# Redesigning a minibinder against a Streptomyces carrier domain

The target is a carrier domain-containing protein from Streptomyces sp. ERV7.

Target sequence: MLTPTEASLAVIWTSVLGTPVESPDTDFFDSGGDSFLATKVVVTVRQQWRIEVAVDLLLENTTLRELAWQIDEFTSSEPVE

Starting binder: RRRRLRRRLRLVRRLRRSRNPAVREGLRRISNATLSLAQEVVNENAANAGDPEVRRRANRQIERILAGYSAAIEALGEAAAPYLQ

The two are predicted to dock like this:
Amino acid sequence: MLTPTEASLAVIWTSVLGTPVESPDTDFFDSGGDSFLATKVVVTVRQQWRIEVAVDLLLENTTLRELAWQIDEFTSSEPVE
Amino acid sequence: RRRRLRRRLRLVRRLRRSRNPAVREGLRRISNATLSLAQEVVNENAANAGDPEVRRRANRQIERILAGYSAAIEALGEAAAPYLQ
Repeated sequence: MLTPTEASLAVIWTSVLGTPVESPDTDFFDSGGDSFLATKVVVTVRQQWRIEVAVDLLLENTTLRELAWQIDEFTSSEPVE
Repeated sequence: RRRRLRRRLRLVRRLRRSRNPAVREGLRRISNATLSLAQEVVNENAANAGDPEVRRRANRQIERILAGYSAAIEALGEAAAPYLQ
């Protein structure tokens, strides 16, 4: 039941956290995340979706669902090429 | 314990949506510089990040960088306030 963005983000979180991430309600910081790992996530998110977000986005949107929604908002507001 | 970031995220959203290109450029520059500094901390400590002391120190450095980001965002918001209405 993951959206496409949630599914892609779950792969990133699984790699960074070292544990499977399968629920949109998974909280990054409750799952062993910290600022160090959050930086790795945000670097990957910026590269994969080509958006210029800061680490702050993950710090305020700590569940998979919330962060994926923010990524979608950023990409849906981009100019269509 | 919980950081209160909601007010800052609302400000960032308004800055991102500004029709003034200089405001959007300022936001982009702050965001890019902040991440670059945080990434450097990650890169410098990557080999030793399994050590809890190293990880804790790296996290403190990143949190200081994020405090600088917060201050820069507030400053941009203040300078841009006439253009956000």

Every structure and binding effect described here is computed, not measured.

## A49W and N59Y

Binder A49, in a loop, rests against target F36. N59, on the binder's third helix, hydrogen-bonds to target D34 and to the backbone of S35 and F36. With both swaps, predicted affinity falls far below that of the starting design, which remains our template.

The variant has no reliable docked position, so there are no new contacts to read. Two large aromatics probably crowd F36, and tyrosine is unlikely to reproduce asparagine's short-range hydrogen bonds, but we cannot separate the effects.

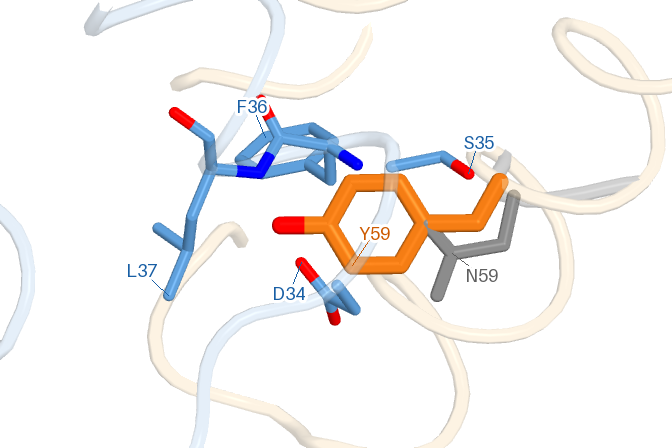
N59Y, overlaid on the earlier design's pose near target D34, S35, F36 and L37, with the old side chain gray, the new one orange and target residues blue. Each close-up shows one of several predicted models, with close polar atoms joined by dashes; a bond that most other predictions lack is treated as absent in the text.

## R6K and A38N

R6, on the binder's first helix, makes a backbone hydrogen bond with target E60, while A38, on the second, sits against target T39. Given these swaps, the target is expected to find the binder a looser partner, so neither is kept.

K6 only grazes E60, and N38 hardly reaches target T39 and V55. Binder R13 gains a hydrogen bond to target Q70, but binder N59 loses its bond to the S35 backbone. Either swap may disturb the seating.

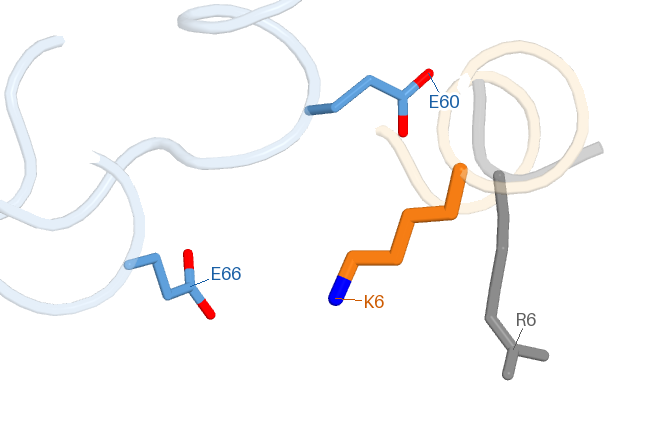
R6K, shown with target E60 and E66.

## R13Q and L35R

Binder R13, on the first helix, has no consistent contact in the template. L35, on the second, lies against target V42, V43 and R46. The variant's modelled binding is judged far worse, and the template stands.

Q13 now meets target F74, while R35 gives up the valines and brings its positive charge close to target R46. Repulsion and lost hydrophobic contact are the likely trouble, though the swaps are not tested apart. New contacts along the first helix, including a salt bridge from binder R2 to target E66, do not compensate.

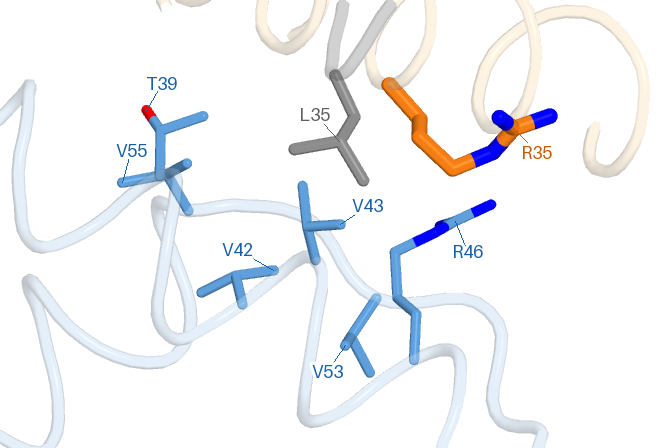
L35R, shown with target T39, V42, V43, R46, V53 and V55.

## L5A and L9A

Both leucines belong to the binder's first helix: L5 touches target L59 and E60, and L9 touches E60. Where both become alanine, predicted affinity is essentially preserved, and the template stays as it is.

A5 still reaches E60, A9 has no lasting contact, and binder L35 picks up target V55. The leucines seem to contribute little here, perhaps because lying against a glutamate buries little hydrophobic surface.

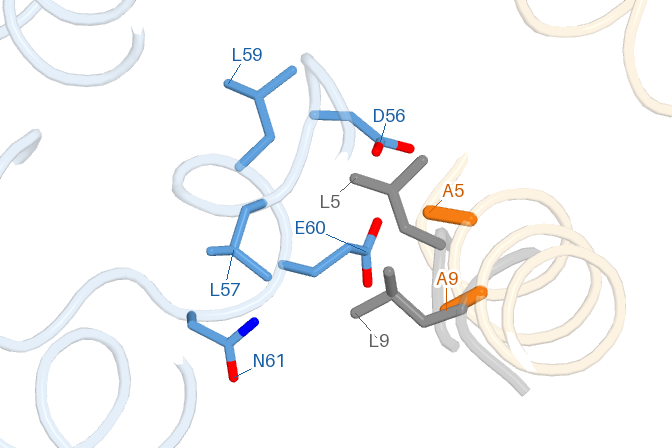
L5A and L9A, shown with target D56, L57, L59, E60 and N61.

## L5I and S31T

Binder L5 again starts against target L59 and E60. S31, on the second helix, only brushes target R46, E52 and A54. For this variant, computed affinity rises, and it becomes the template.

I5 keeps only E60, while T31 settles against target V53. Binder R13 gains a hydrogen bond to target Q70 and contact with F74, and binder R6 loses its bond to E60. Threonine's extra methyl plausibly fills a small gap beside V53, but the gain belongs to the pair.

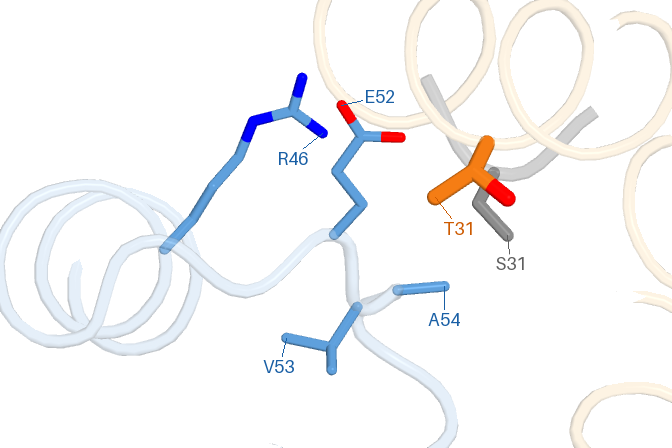
S31T, shown with target R46, E52, V53 and A54.

## A38S and L66Y

Binder A38 now makes only glancing contact with target T39, and L66, on the third helix, rests on target V55. With these swaps, the predicted partnership is looser, and both are dropped.

S38 sits against T39, and Y66 spreads over target V55, D56 and L59, so the added contact does not explain the loss. Burying hydroxyl groups without hydrogen-bond partners could be the cost, at either position.

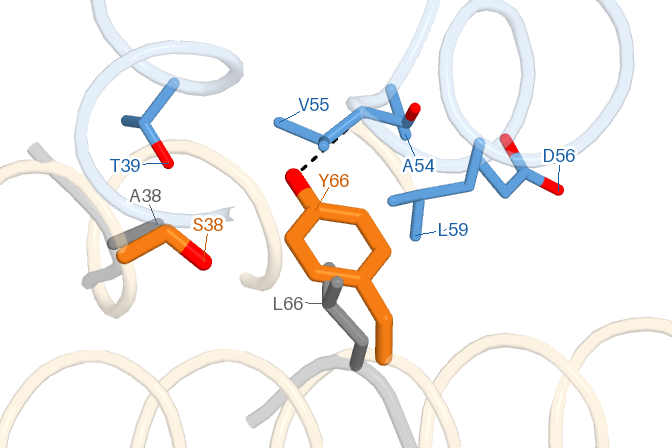
L66Y and A38S, shown with target T39, A54, V55, D56 and L59.

## R13K and A79R

Binder R13 hydrogen-bonds to target Q70 and leans on F74. A79, on the third helix, makes no regular contact with the target. Modelled binding is judged better than the template's, and both swaps are carried forward.

K13 keeps the same partners and R79 stays off the interface, so the contacts offer no explanation. The added positive charge may suit this acidic target, but neither swap is isolated.

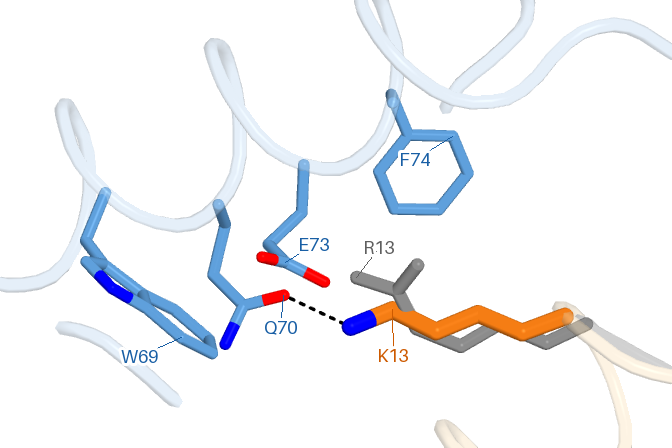
R13K, shown with target W69, Q70, E73 and F74.

## L35V

Binder L35 lies across target V42, V43 and R46. When it alone is shortened to valine, predicted affinity climbs, and this variant is the new template.

V35 retains only R46. Since the swap stands alone, we can credit it, even though it touches less. A compact, uncharged side chain may let the second helix seat more comfortably, which also fits the poor showing of the variant with arginine here.

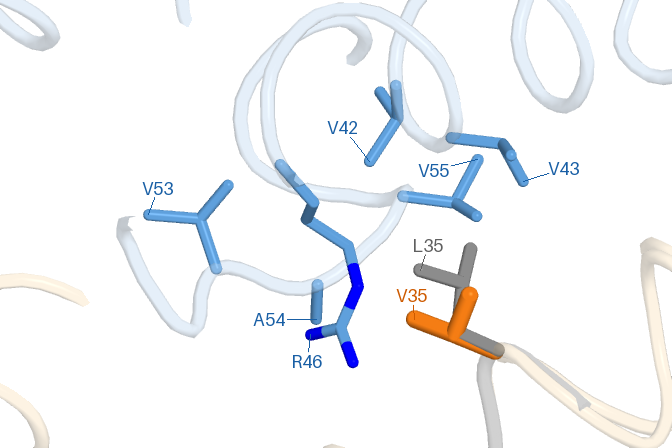
L35V, shown with target V42, V43, R46, V53, A54 and V55.

## I5P and R16K

Binder I5 touches target E60. Further along the first helix, R16 hydrogen-bonds to the backbone of target F74 and S77 and lies against F74 and P79. Computed affinity stays about level with these swaps, so the template is retained.

P5 loses steady contact, while binder L9 gains target Q70. K16 keeps F74 and trades the backbone bonds for a salt bridge to target E78. Proline is probably tolerable this near the start of the helix, and lysine appears to be a workable substitute for arginine.

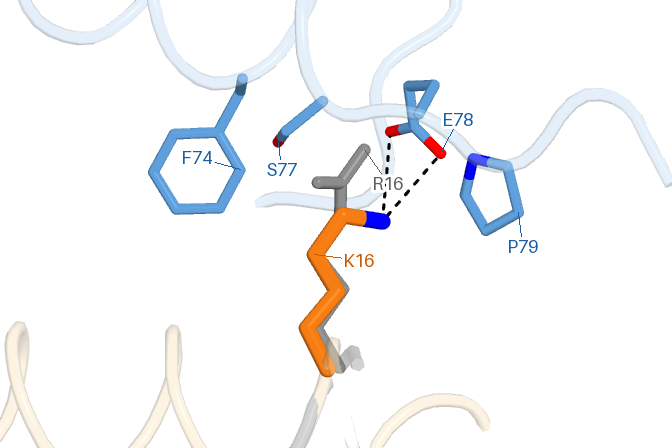
R16K, shown with target F74, S77, E78 and P79.

## R8T and A81R

R8, on the binder's first helix, forms a salt bridge with target D56, while A81, on the third, has no consistent partner. The target is predicted to find this variant a roughly unchanged partner, and it is not adopted.

T8 scarcely reaches D56, and R81 makes no steady contact. Binder I5 gains target D56 and L59, binder R6 gains E60, and binder R16 loses P79. The salt bridge looks dispensable, although those shifts or the new arginine could mask its loss.

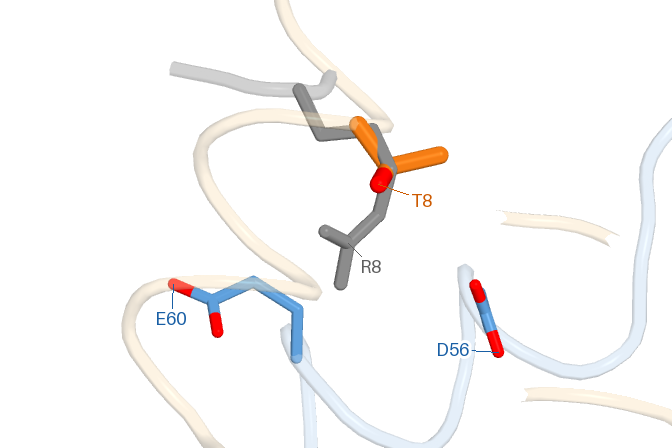
R8T, shown with target D56 and E60.

## I62E

I62, on the binder's third helix, fits against target S35 and F36. With glutamate there, modelled binding is judged far worse, and isoleucine stays.

E62 keeps S35 and hydrogen-bonds to target T39, but leaves F36. Binder E63 also loses its hydrogen bond to S35, and T31 loses target A54. One new hydrogen bond probably cannot pay for partly burying a carboxylate and giving up a close fit against the aromatic ring.

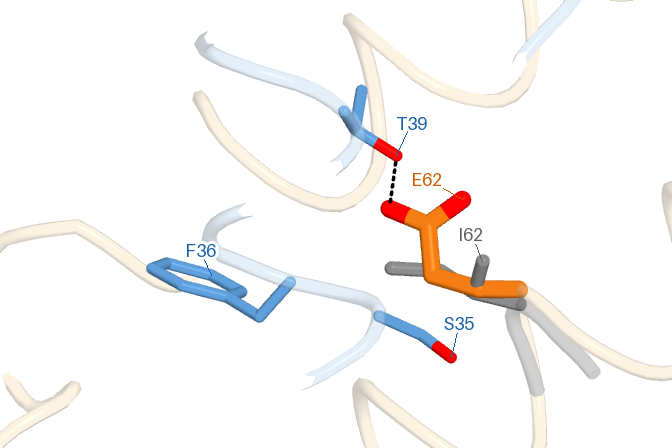
I62E, shown with target S35, F36 and T39.

## R16Q

Binder R16 holds the backbone of target F74 and S77 and contacts F74 and P79. Where glutamine replaces it, predicted affinity slips, so the template keeps arginine.

Q16 touches only F74, and binder L66 loses target L59. Lysine also gave up the backbone bonds, yet its variant held level with a salt bridge to E78. That points to positive charge as the useful feature beside the target's acidic tail.

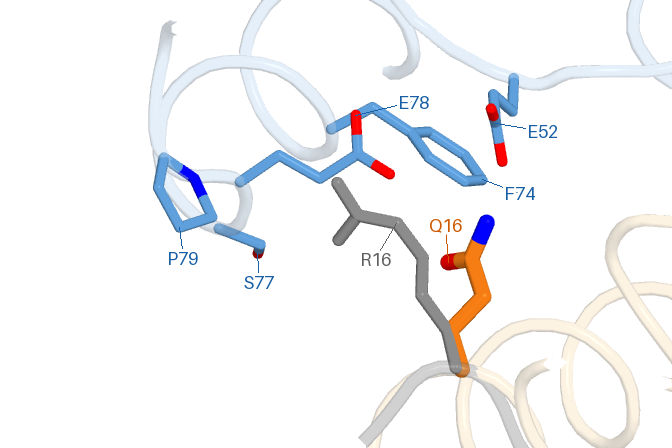
R16Q, shown with target E52, F74, S77, E78 and P79.

## I62F

This swap puts an aromatic ring where binder I62 meets target S35 and F36. Computed affinity falls steeply, and the variant is set aside.

F62 touches both residues, but its neighbors suffer: binder A58 loses F36, and binder N59 loses its hydrogen bond and packing with target D34. The ring likely wedges the third helix away, and new first-helix contacts with target E60 do not make up for it. Taken with glutamate, this suggests the site needs the right shape as well as hydrophobicity.

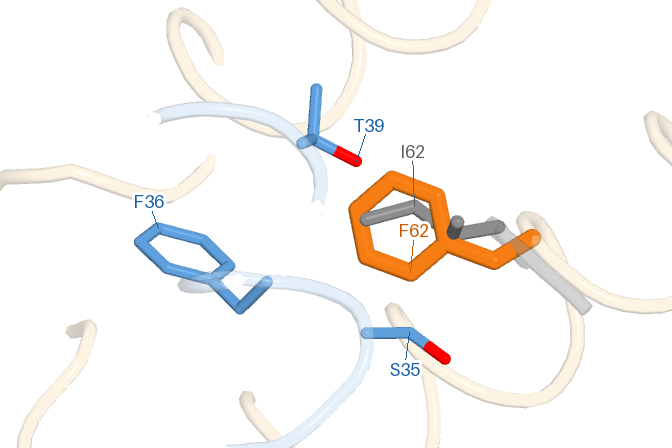
I62F, shown with target S35, F36 and T39.

## R24H and N45R

On the binder's second helix, R24 reaches target V80 and N45 just skims target F36. With both swaps, the binder is expected to be a far looser partner, and the template is unchanged.

H24 loses steady contact, and R45 presses against F36. Removing a positive charge near the acidic tail could hurt, as could adding bulk beside F36. This pair cannot tell us which matters.

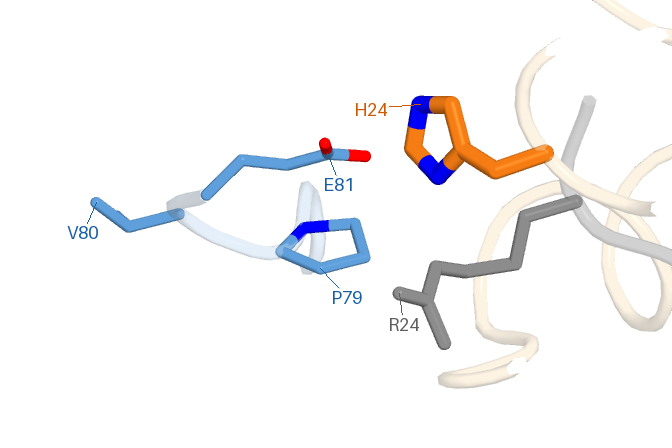
R24H, shown with target P79, V80 and E81.

## V42I and Y69W

Binder V42, on the second helix, nestles among target F36, T39 and K40. Binder Y69, on the third, covers target A54 and D56. The variant's predicted binding is judged far worse, and neither swap is kept.

I42 loses T39, while the binder's new W69 adds target V55 and a hydrogen bond to D56. The first helix gains contacts around target L59 and E60, but binder R16 loses P79 and its F74 backbone bond, and T31 loses V53. One or both larger side chains probably shift the whole binder.

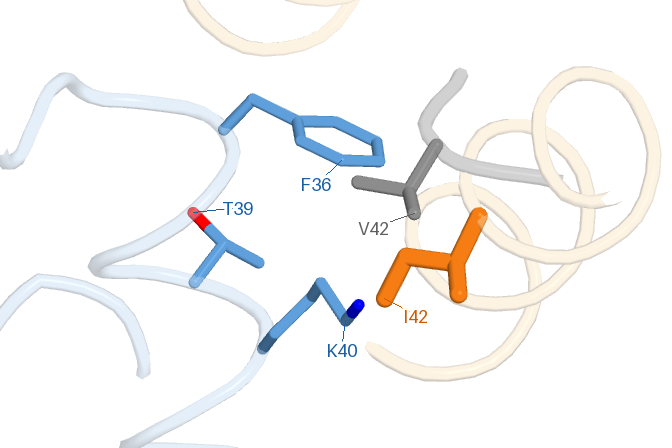
V42I, shown with target F36, T39 and K40.

## E63N

E63, on the binder's third helix, hydrogen-bonds to target S35. With asparagine there, computed affinity is about the same, and the template keeps glutamate.

N63 makes a hydrogen bond to the same serine. This position seems to need no negative charge, since a neutral polar partner serves as well.

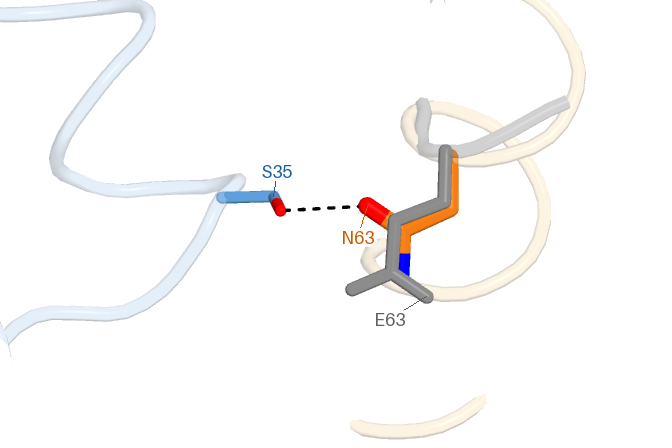
E63N, shown with target S35.

## R16M

Methionine replaces binder R16, the residue that bonds to the backbone of target F74 and S77 and rests on F74 and P79. Predicted affinity falls, and arginine stays.

M16, like glutamine, keeps only F74. Both neutral replacements lose ground whereas the lysine variant does not, so a long side chain alone seems insufficient without the charge.

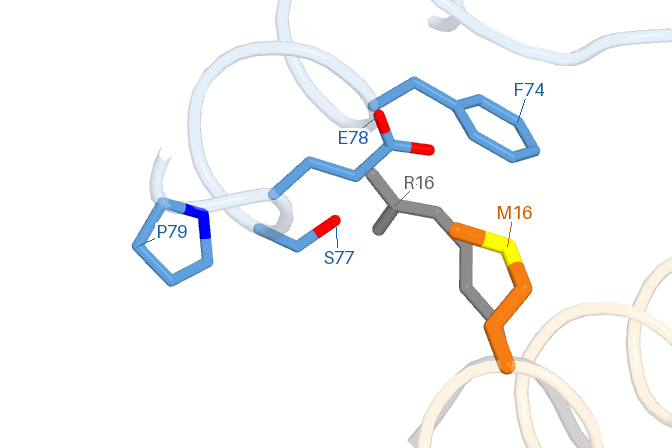
R16M, shown with target F74, S77, E78 and P79.

## The resulting design

The best design carries L5I, R13K, S31T, L35V and A79R. It is predicted to bind far better than the start, with a confidently modelled interface.

Final binder: RRRRIRRRLRLVKRLRRSRNPAVREGLRRITNATVSLAQEVVNENAANAGDPEVRRRANRQIERILAGYSAAIEALGERAAPYLQ

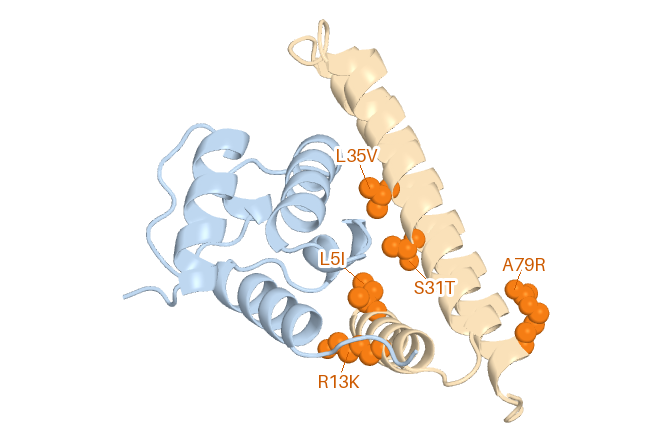
The whole final complex, with the target pale blue, the binder pale orange and side chains that differ from the start as orange spheres.

## What this target wants

The predictions favor a close fit around target D34, S35 and F36. Binder V42, A49, A58 and I62 surround F36, while N59 and the R55 salt bridge hold D34. Position 62 does best with isoleucine, and a charged or aromatic replacement is very costly. Variants enlarging positions 42, 45, 49 or 59 also fare badly, although each carries a second swap. Position 63 accepts either glutamate or asparagine as a partner for target S35.

Near target R46 and V53, the models favor compact, uncharged side chains: valine at binder 35 and, less certainly, threonine at 31. Arginine at 35 is best avoided. Alanine at binder 38, with L66 and Y69 over target A54 to D56, fares better than the paired replacements tried.

Toward the target's acidic C-terminal end, the predictions favor long, positive side chains. Binder K13 reaches target Q70, E73 and F74, position 16 prefers arginine or lysine, and R24 is worth keeping. Binder positions 5, 8 and 9 look more forgiving. Throughout, predicted binding appears to depend more on shape and well-placed charge than on added bulk.